A tryptophan on a helix of the target, flanked by small residues and ringed by charged ones, marks the site considered here. The target is a predicted nuclease of the RNase H fold, HicB family, from Acidaminococcaceae, and the site extends from this helix across the neighbouring strands and loops.

The target sequence is: MKDINFYMNLDYPYEITPEEDSGYHAEIPLLPGCIAHGETEEEALQYLNVAKCEWISGMLERHIPIPQPPYKVISVSHNWKRTGR

The starting design, a minibinder of 69 residues, is: SEAERRRRRLRREMEEAIEEAELRNRRKRDRLKRLERALLRWVEERGADEVQYELILRVFLALVRLIAR

Computed backbone of the complex, before any changes:
């Protein structure tokens, strides 16, 4: 069974935008209602990670399927391994 | 006297720290109000079923604990 650590390590696309008054709005569109606000972009992202954890934990407790982000294509992995580093 | 000067300096520095703490607390309350407004606007614009309502409240309360520290 996928746990909280599995989802927290997925690369969910997120958006951070300045607000008209002050600060920054942050959200994860694939997770409806997973939003946060911070005074800086870094703070907004940090708070968004907290929001993500709570959002996912709530869905896991209710046994509701959680959307996953698009799968990334890995097109250069064999090249970087060629040096043996 | 030197003791009197130290006492005045200490009081001034303590008063400045109190003022900074009060400003930080006002900022915290304002941030929580903005968060509340953003979450409520999201719900009003898109609607929320019972599960989404509970998740949004859960997120808000977690951020309250973080911001209010």
């Amino acid at each position: 069974m996928k746990d909280i650590n599995f989802y927290m390590n997925l690369d969910y696309p997120y958006e951070i935008t300045p607000e008209e008054d002050s600060g920054y709005h942050a959200e994860i569109p694939l997770l409806p209602g997973c939003i946060a606000h911070g005074e800086t972009e870094e703070e907004a992202l940090q708070y968004l990670n907290v929001a993500k954890c709570e959002w996912i934990s709530g869905m896991l407790e209710r046994h509701i399927p959680i959307p996953q982000p698009p799968y990334k294509v890995i097109s250069v992995s064999h090249n970087w391994k060629r040096t043996g580093r | 006297s030197e003791a009197e000067r130290r006492r005045r300096r200490l009081r001034r520095e303590m008063e400045e720290a109190i003022e900074e703490a009060e400003l930080r607390n006002r900022r915290k309350r304002d941030r929580l109000k903005r968060l509340e407004r953003a979450l409520l606007r999201w719900v009003e614009e898109r609607g929320a079923d019972e599960v989404q309502y509970e998740l949004i409240l859960r997120v808000f309360l977690a951020l309250v604990r973080l911001i209010a520290r």

Every structure and every effect on binding described here comes from computation rather than measurement. In the starting model, the binder's first helix lays L35, L39 and W42 along target residues P32 to A36. Its second helix sets L55 and V59 against target W55, gathers L63, L66 and I67 around target Y47, and forms salt bridges through E54 and R58. Each mutant is compared with the parent sequence, meaning the best design up to that point, and all replacements are in the binder.

The verdict on I56→H is poorer predicted binding. In the parent, this second-helix isoleucine rests on target G33, whereas the histidine mutant cannot be placed reliably on the target. A glycine offers little but backbone, and a rigid imidazole ring may fit against it badly.

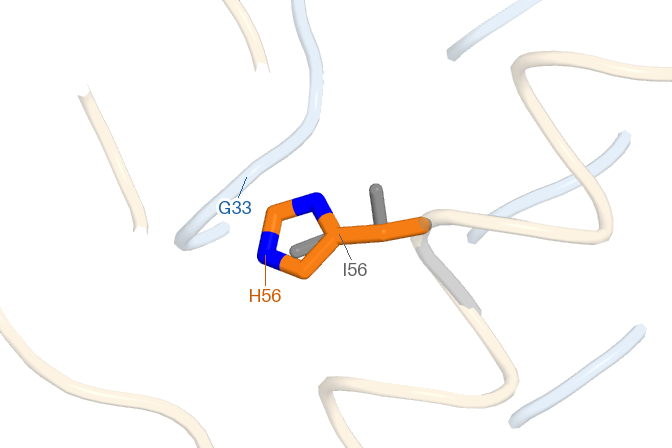
The I56→H replacement beside target G33, with the old side chain in gray, the new one in orange and the target in blue. Each close-up shows one of several predicted models, with close polar atoms joined by dashes; the text follows the consensus of the predictions, so the two can differ.

As far as predicted binding goes, the combination of R31→K, A38→L and F60→G is strongly detrimental. Binder R31 lies on target E39, pairs with E43 and hydrogen-bonds to Y47, while binder A38 only grazes target I35 and F60 makes no lasting contact. No dependable pose emerges for the mutant. Glycine may destabilise the second helix, although its effect cannot be separated from the others.

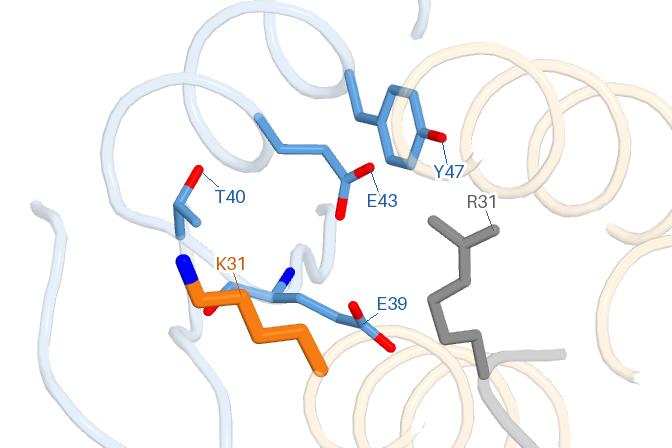
R31→K near target E39, T40, E43 and Y47, with the mutant laid onto the parent's pose.

Following I56→N, the complex is predicted to be far less stable. The isoleucine that covers target G33 is again removed, and the binder's position becomes uncertain. Asparagine is short, polar and a poor helix former, any of which could contribute.

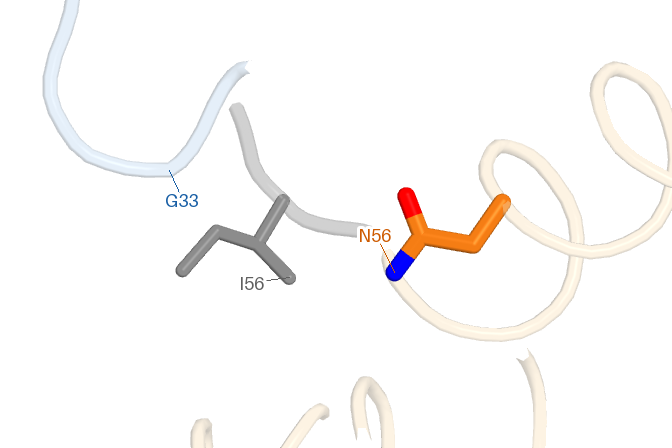
I56→N beside target G33, with the mutant superposed on the parent's pose.

With R34→E, L35→D and Q52→Y, the binder is expected to hold the target more weakly. In the parent, L35 sits against target A36, R34 brushes target S22 and H37, and Q52 just reaches target P32; the mutant's contacts are unresolved. Two new carboxylates near target D21 and E39 plausibly cause repulsion, and one of them also displaces a packing leucine.

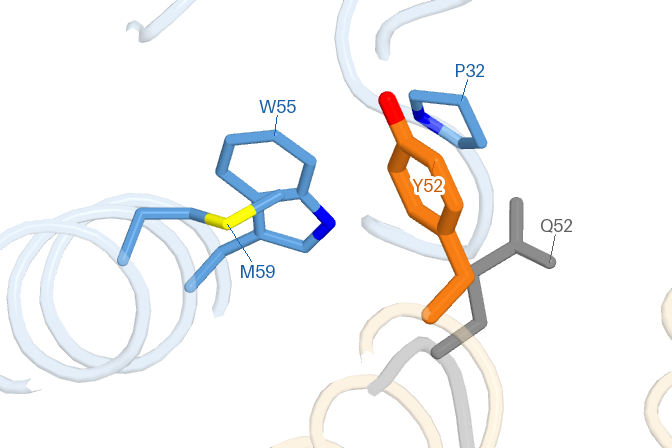
Q52→Y with target P32, W55 and M59.

The net result of R34→E, E54→L and L66→N is much poorer predicted binding. Besides reversing the charge at position 34, these replacements remove the carboxylate that pairs with target R62 and the leucine that leans on target Y47. The model finds no convincing arrangement, and any of the three could be responsible.

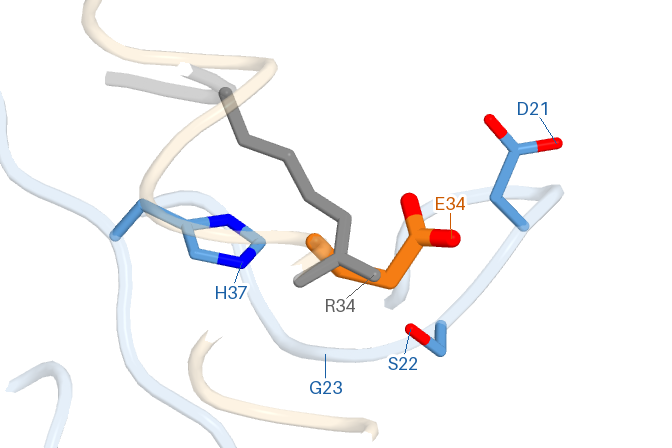
R34→E near target D21, S22, G23 and H37, with the mutant laid onto the parent's pose.

For binding, Q52→W together with E54→Q is computed to be highly detrimental. Binder Q52 has only a marginal contact with target P32, and tryptophan may be too bulky there. Glutamine at binder position 54 keeps the shape of glutamate but lacks the charge that attracts target R62. Without a trustworthy pose, both explanations remain inferences.

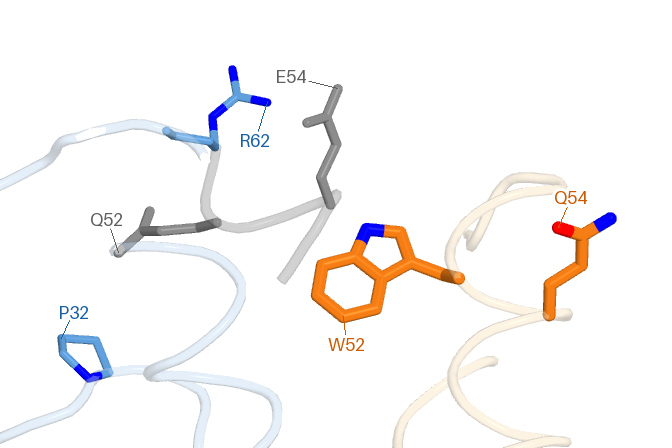
Q52→W and E54→Q with target P32 and R62, the mutant superposed on the parent's pose.

After L66→K, the modelled complex is about as stable as before, and the parent is retained. Lysine lies against target Y47 as leucine does, presumably through its methylene chain, which would leave the charge free to face solvent. A salt bridge also appears between binder R46 and target E27, without evident benefit.

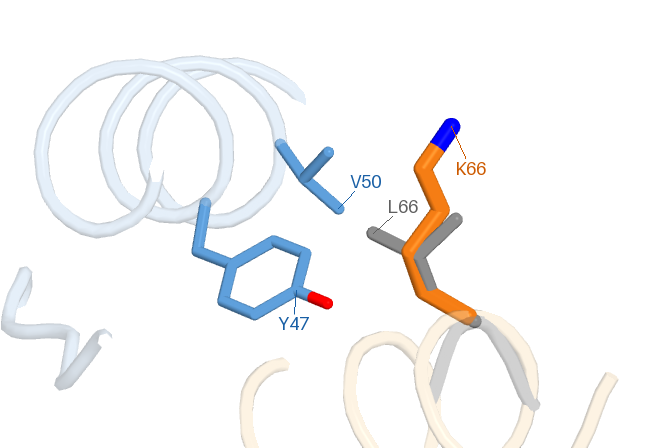
L66→K beside target Y47 and V50.

Following R6→K, R34→K and L39→R, the binder is predicted to bind more strongly. Where R34 merely skims the surface, K34 forms a salt bridge with target D21, hydrogen-bonds to the side chain and backbone of S22, and rests on H37. Binder R39 has less contact with target I35 than leucine does, and position 6 stays out of the interface. Elsewhere, binder R31 meets target H37 and binder R46 pairs with target E27. The lysine's polar network is the likeliest source of the gain, though it is not tested alone. All three replacements enter the parent sequence.

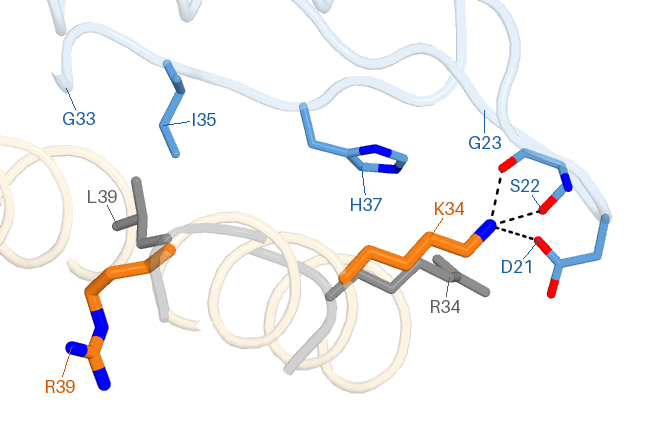
R34→K and L39→R with target D21, S22, G23, G33, I35 and H37.

The outcome of A38→F with I56→Q is improved predicted binding. Alanine scarcely reaches target H25 and I35, whereas phenylalanine covers both, apparently filling space over the strands. Binder Q56 retains only slight contact with target G33, but Q52 gains a hydrogen bond to the backbone of target P32. Binder K34, R46 and L63 lose their contacts with target H37, E27 and V50, respectively. Position 56 can therefore hold a polar residue despite the histidine and asparagine results, either because flexible, helix-friendly glutamine fits better or because the new ring outweighs its cost. Both replacements are carried forward.

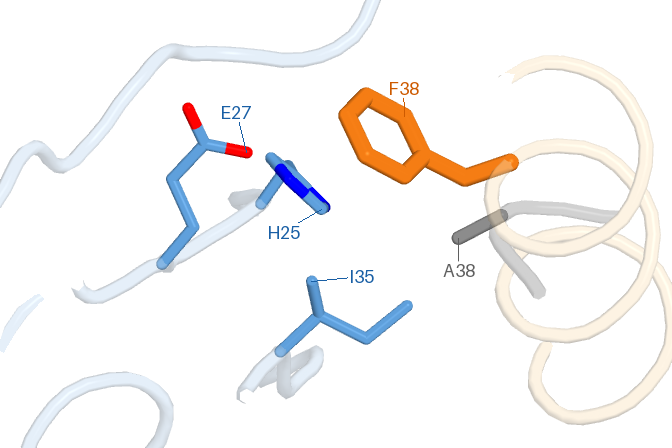
A38→F with target H25, E27 and I35.

In terms of predicted binding, L55→K is severely detrimental. The binder's leucine nestles among target W55, G58 and M59, and the lysine mutant has no well-defined placement. The glycine probably leaves a hollow between two large nonpolar side chains, where an ammonium group would shed water without finding a partner.

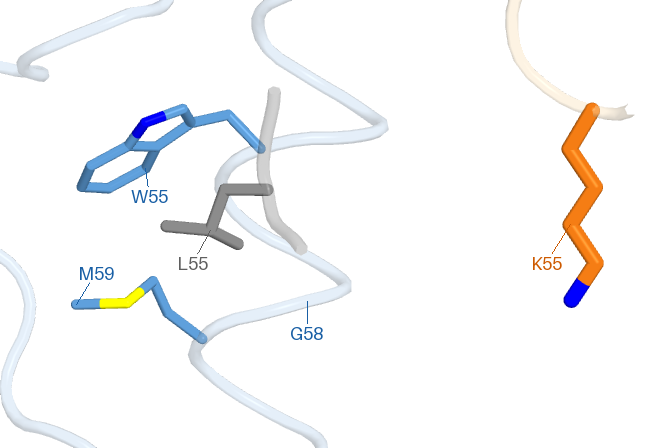
L55→K among target W55, G58 and M59, with the mutant laid onto the parent's pose.

With R58→K and L63→R, the computed complex is much less stable. Binder K58 preserves the salt bridges to target E54 and E61 but loses arginine's hydrogen bond to the backbone of target E54. Binder R63 stays on target Y47 and exchanges leucine's contact with A36 for a hydrogen bond to the H37 backbone. Burying a charge at position 63 may cost more than that bond repays, although the change at 58 could also matter.

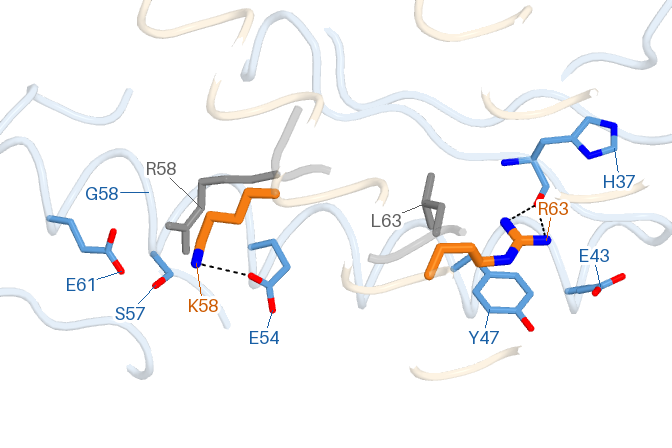
R58→K and L63→R with target H37, E43, Y47, E54, S57, G58 and E61.

Following R39→I and R58→L, the binder is expected to bind far more weakly. Binder R39 touches target I35 only lightly, whereas R58 lies across target S57 and G58 and bridges to E54 and E61. The mutant cannot be positioned with confidence, but leucine's inability to pair with either glutamate makes position 58 the more probable cause.

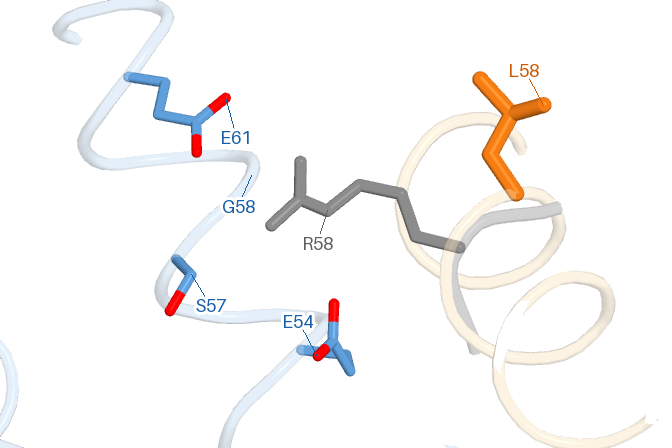
R58→L near target E54, S57, G58 and E61, with the mutant superposed on the parent's pose.

On balance, R31→K, F38→I and L66→V leave predicted binding essentially unaffected, and none is kept. Binder K31 maintains the contacts with target E39 and E43 but lets go of H37. Binder I38 meets target H37 instead of H25 and I35, and V66 covers target Y47 and V50 as leucine does. Renewed packing of binder K34 on target H37 and of binder L63 on target V50 may offset the losses.

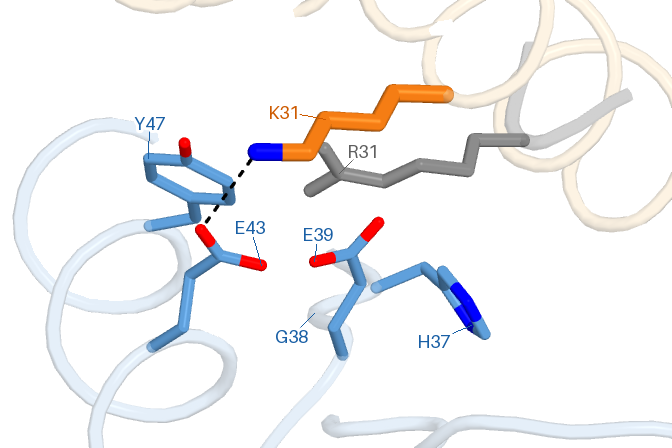
R31→K with target H37, G38, E39, E43 and Y47.

Where binding is concerned, E54→Q with L66→Y is predicted to be very harmful. The parent's salt bridge to target R62 can no longer form, and a larger ring replaces the leucine on target Y47 and V50. No reliable pose shows whether tyrosine fits. The recurrence of E54→Q in a large loss nevertheless casts suspicion on the missing charge.

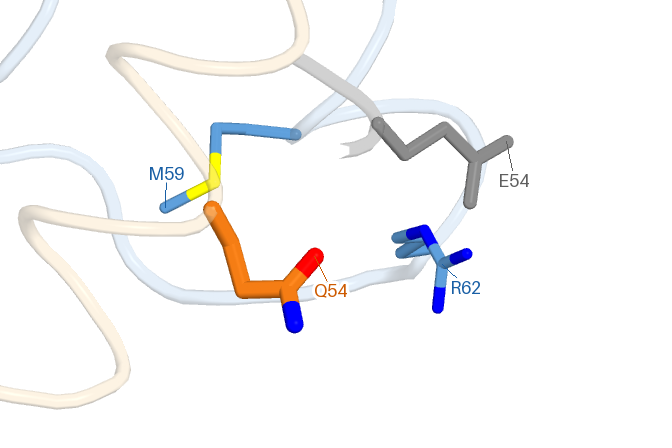
E54→Q beside target M59 and R62, with the mutant laid onto the parent's pose.

After R31→H, F38→H and R58→K, the modelled complex is less stable. Binder H31 lies along target H37, G38 and E39 without arginine's salt bridge to E43 or hydrogen bond to H37. Binder H38 keeps target H25 and hydrogen-bonds to E19 but leaves I35. Binder K58 still pairs with target E54, yet loses the backbone hydrogen bond and the bridge to E61. The new contacts seem insufficient to replace the lost charge pairs and nonpolar cover.

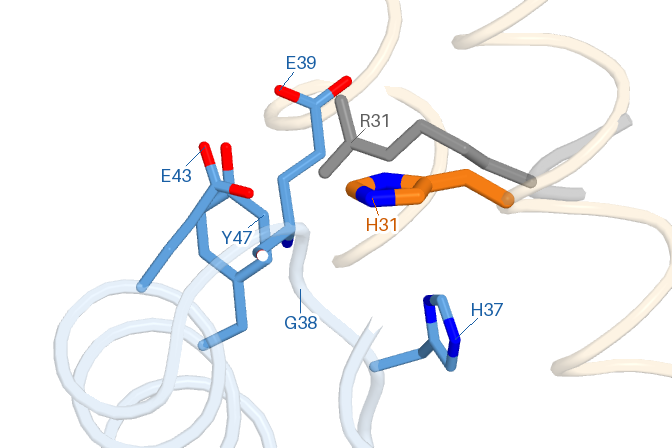
R31→H with target H37, G38, E39, E43 and Y47.

Carrying R39→I, Q52→M and E54→R, the binder is predicted to engage the target much more weakly. Methionine cannot reproduce glutamine's hydrogen bond to the backbone of target P32, and arginine at position 54 would confront target R62 with a like charge. Binder R39 has only a faint contact with target I35 to lose. Repulsion is a reasonable explanation, but the mutant's pose is too uncertain to confirm it.

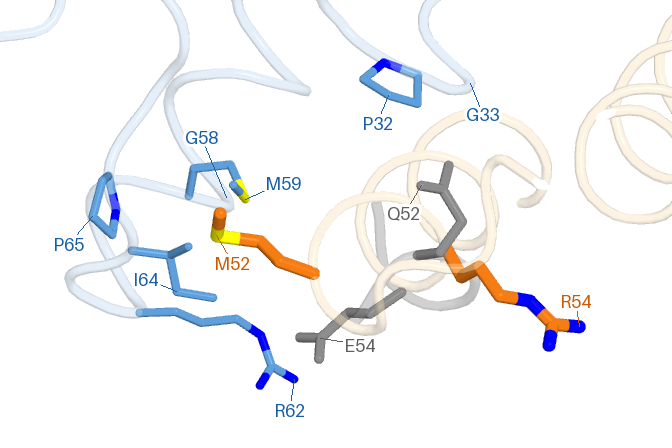
Q52→M and E54→R near target P32, G33, G58, M59, R62, I64 and P65, with the mutant superposed on the parent's pose.

The verdict on V59→I is improved predicted binding, and the replacement joins the parent sequence. Valine contacts target A51 and W55, whereas isoleucine contacts only A51, so the local contacts do not explain the gain. The extra carbon may adjust how the first helix sits: binder F38 extends onto target A36 and H37, and K34 regains H37. Meanwhile, binder R27, R31 and L35 lose contacts with target E39, H37 and A36, respectively.

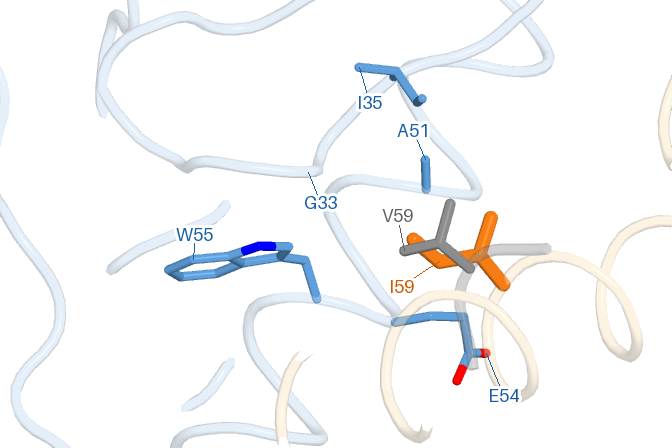
V59→I with target G33, I35, A51, E54 and W55.

As far as computed binding goes, F38→Y, R58→Q and A62→D are together strongly detrimental. The binder shifts on the target, and Y38 hydrogen-bonds to target E27 and lies on G33 and I35, abandoning H25, A36 and H37. Binder Q58 gives up the arginine's whole network and only grazes target R62, while R39 loses its packing on target I35. Binder D62 pairs with target R62, whereas alanine rests on target E54. Removing a positive charge and adding a negative one beside that glutamate plausibly drives the displacement.

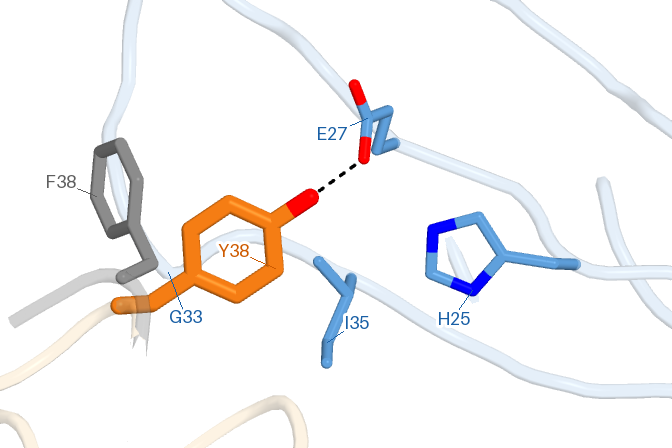
F38→Y with target H25, E27, G33 and I35, the parent binder laid onto the new pose.

Following R31→K alone, the complex is predicted to be about equally stable, so the parent stands. Here R31 only brushes target Y47, while lysine lies on target H37 and E39 and pairs with E43. Among other small changes, binder L35 regains target A36, F38 trades target A36 and H37 for E27, and R39 loses a hydrogen bond to the backbone of target I35. The gains and losses appear to cancel.

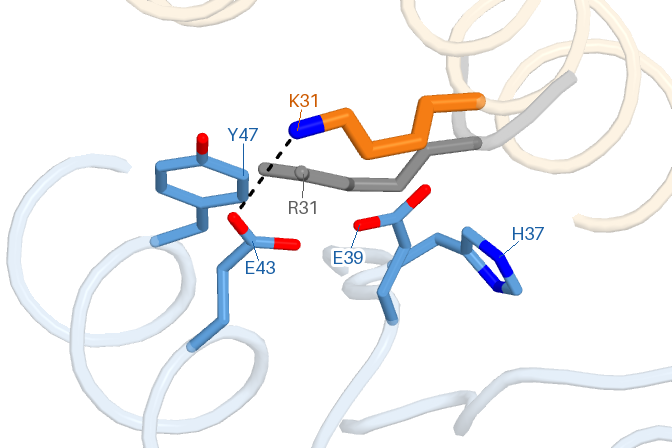
R31→K with target H37, E39, E43 and Y47, the parent binder superposed on the new pose.

The best design overall carries R6→K, R34→K, A38→F, L39→R, I56→Q and V59→I. It is predicted to bind far better than the starting design, and its interface is modelled with confidence.

Its sequence is: SEAERKRRRLRREMEEAIEEAELRNRRKRDRLKKLERFRLRWVEERGADEVQYELQLRIFLALVRLIAR

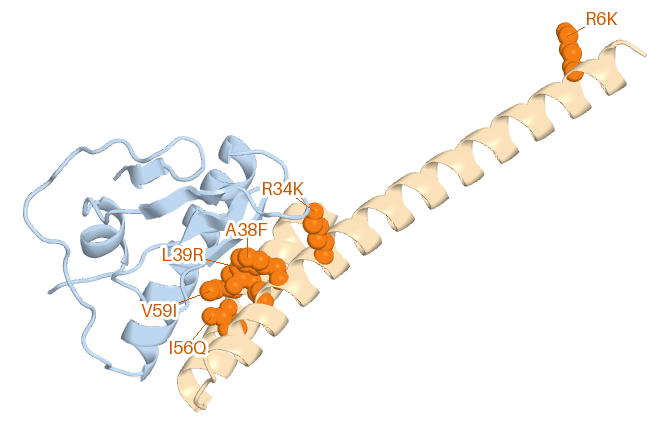
The whole final complex, with the target in pale blue, the binder in pale orange and the side chains that differ from the start as orange spheres.

The predictions favor a binder with a nonpolar centre and matching charges around it. On the second helix, this means leucine at 55 against target W55, G58 and M59, isoleucine rather than valine at 59 over target A51, and aliphatic residues at 63 and 67 beside target Y47. Binder E54 pairs with target R62, and binder R58 with target E54 and E61. Every mutant altering either of these charged binder residues fares worse, even with lysine at 58, although neither is changed in isolation.

On the first helix, the favored arrangement has lysine at 34 near target S22, H37 and E39, and a sizeable hydrophobic residue at 38, with phenylalanine spanning the target's strands. Binder L35 and W42 add packing on either side, while R39, Q52 and Q56 hydrogen-bond to the target backbone at I35, P32 and G33, respectively. Binder positions 31 and 66 are more permissive, each accepting lysine with little predicted effect. The clearest things to avoid are lysine at 55 and histidine or asparagine at 56; the combined mutants also argue, less directly, against arginine at 63 and acidic residues at 34, 35 or 62.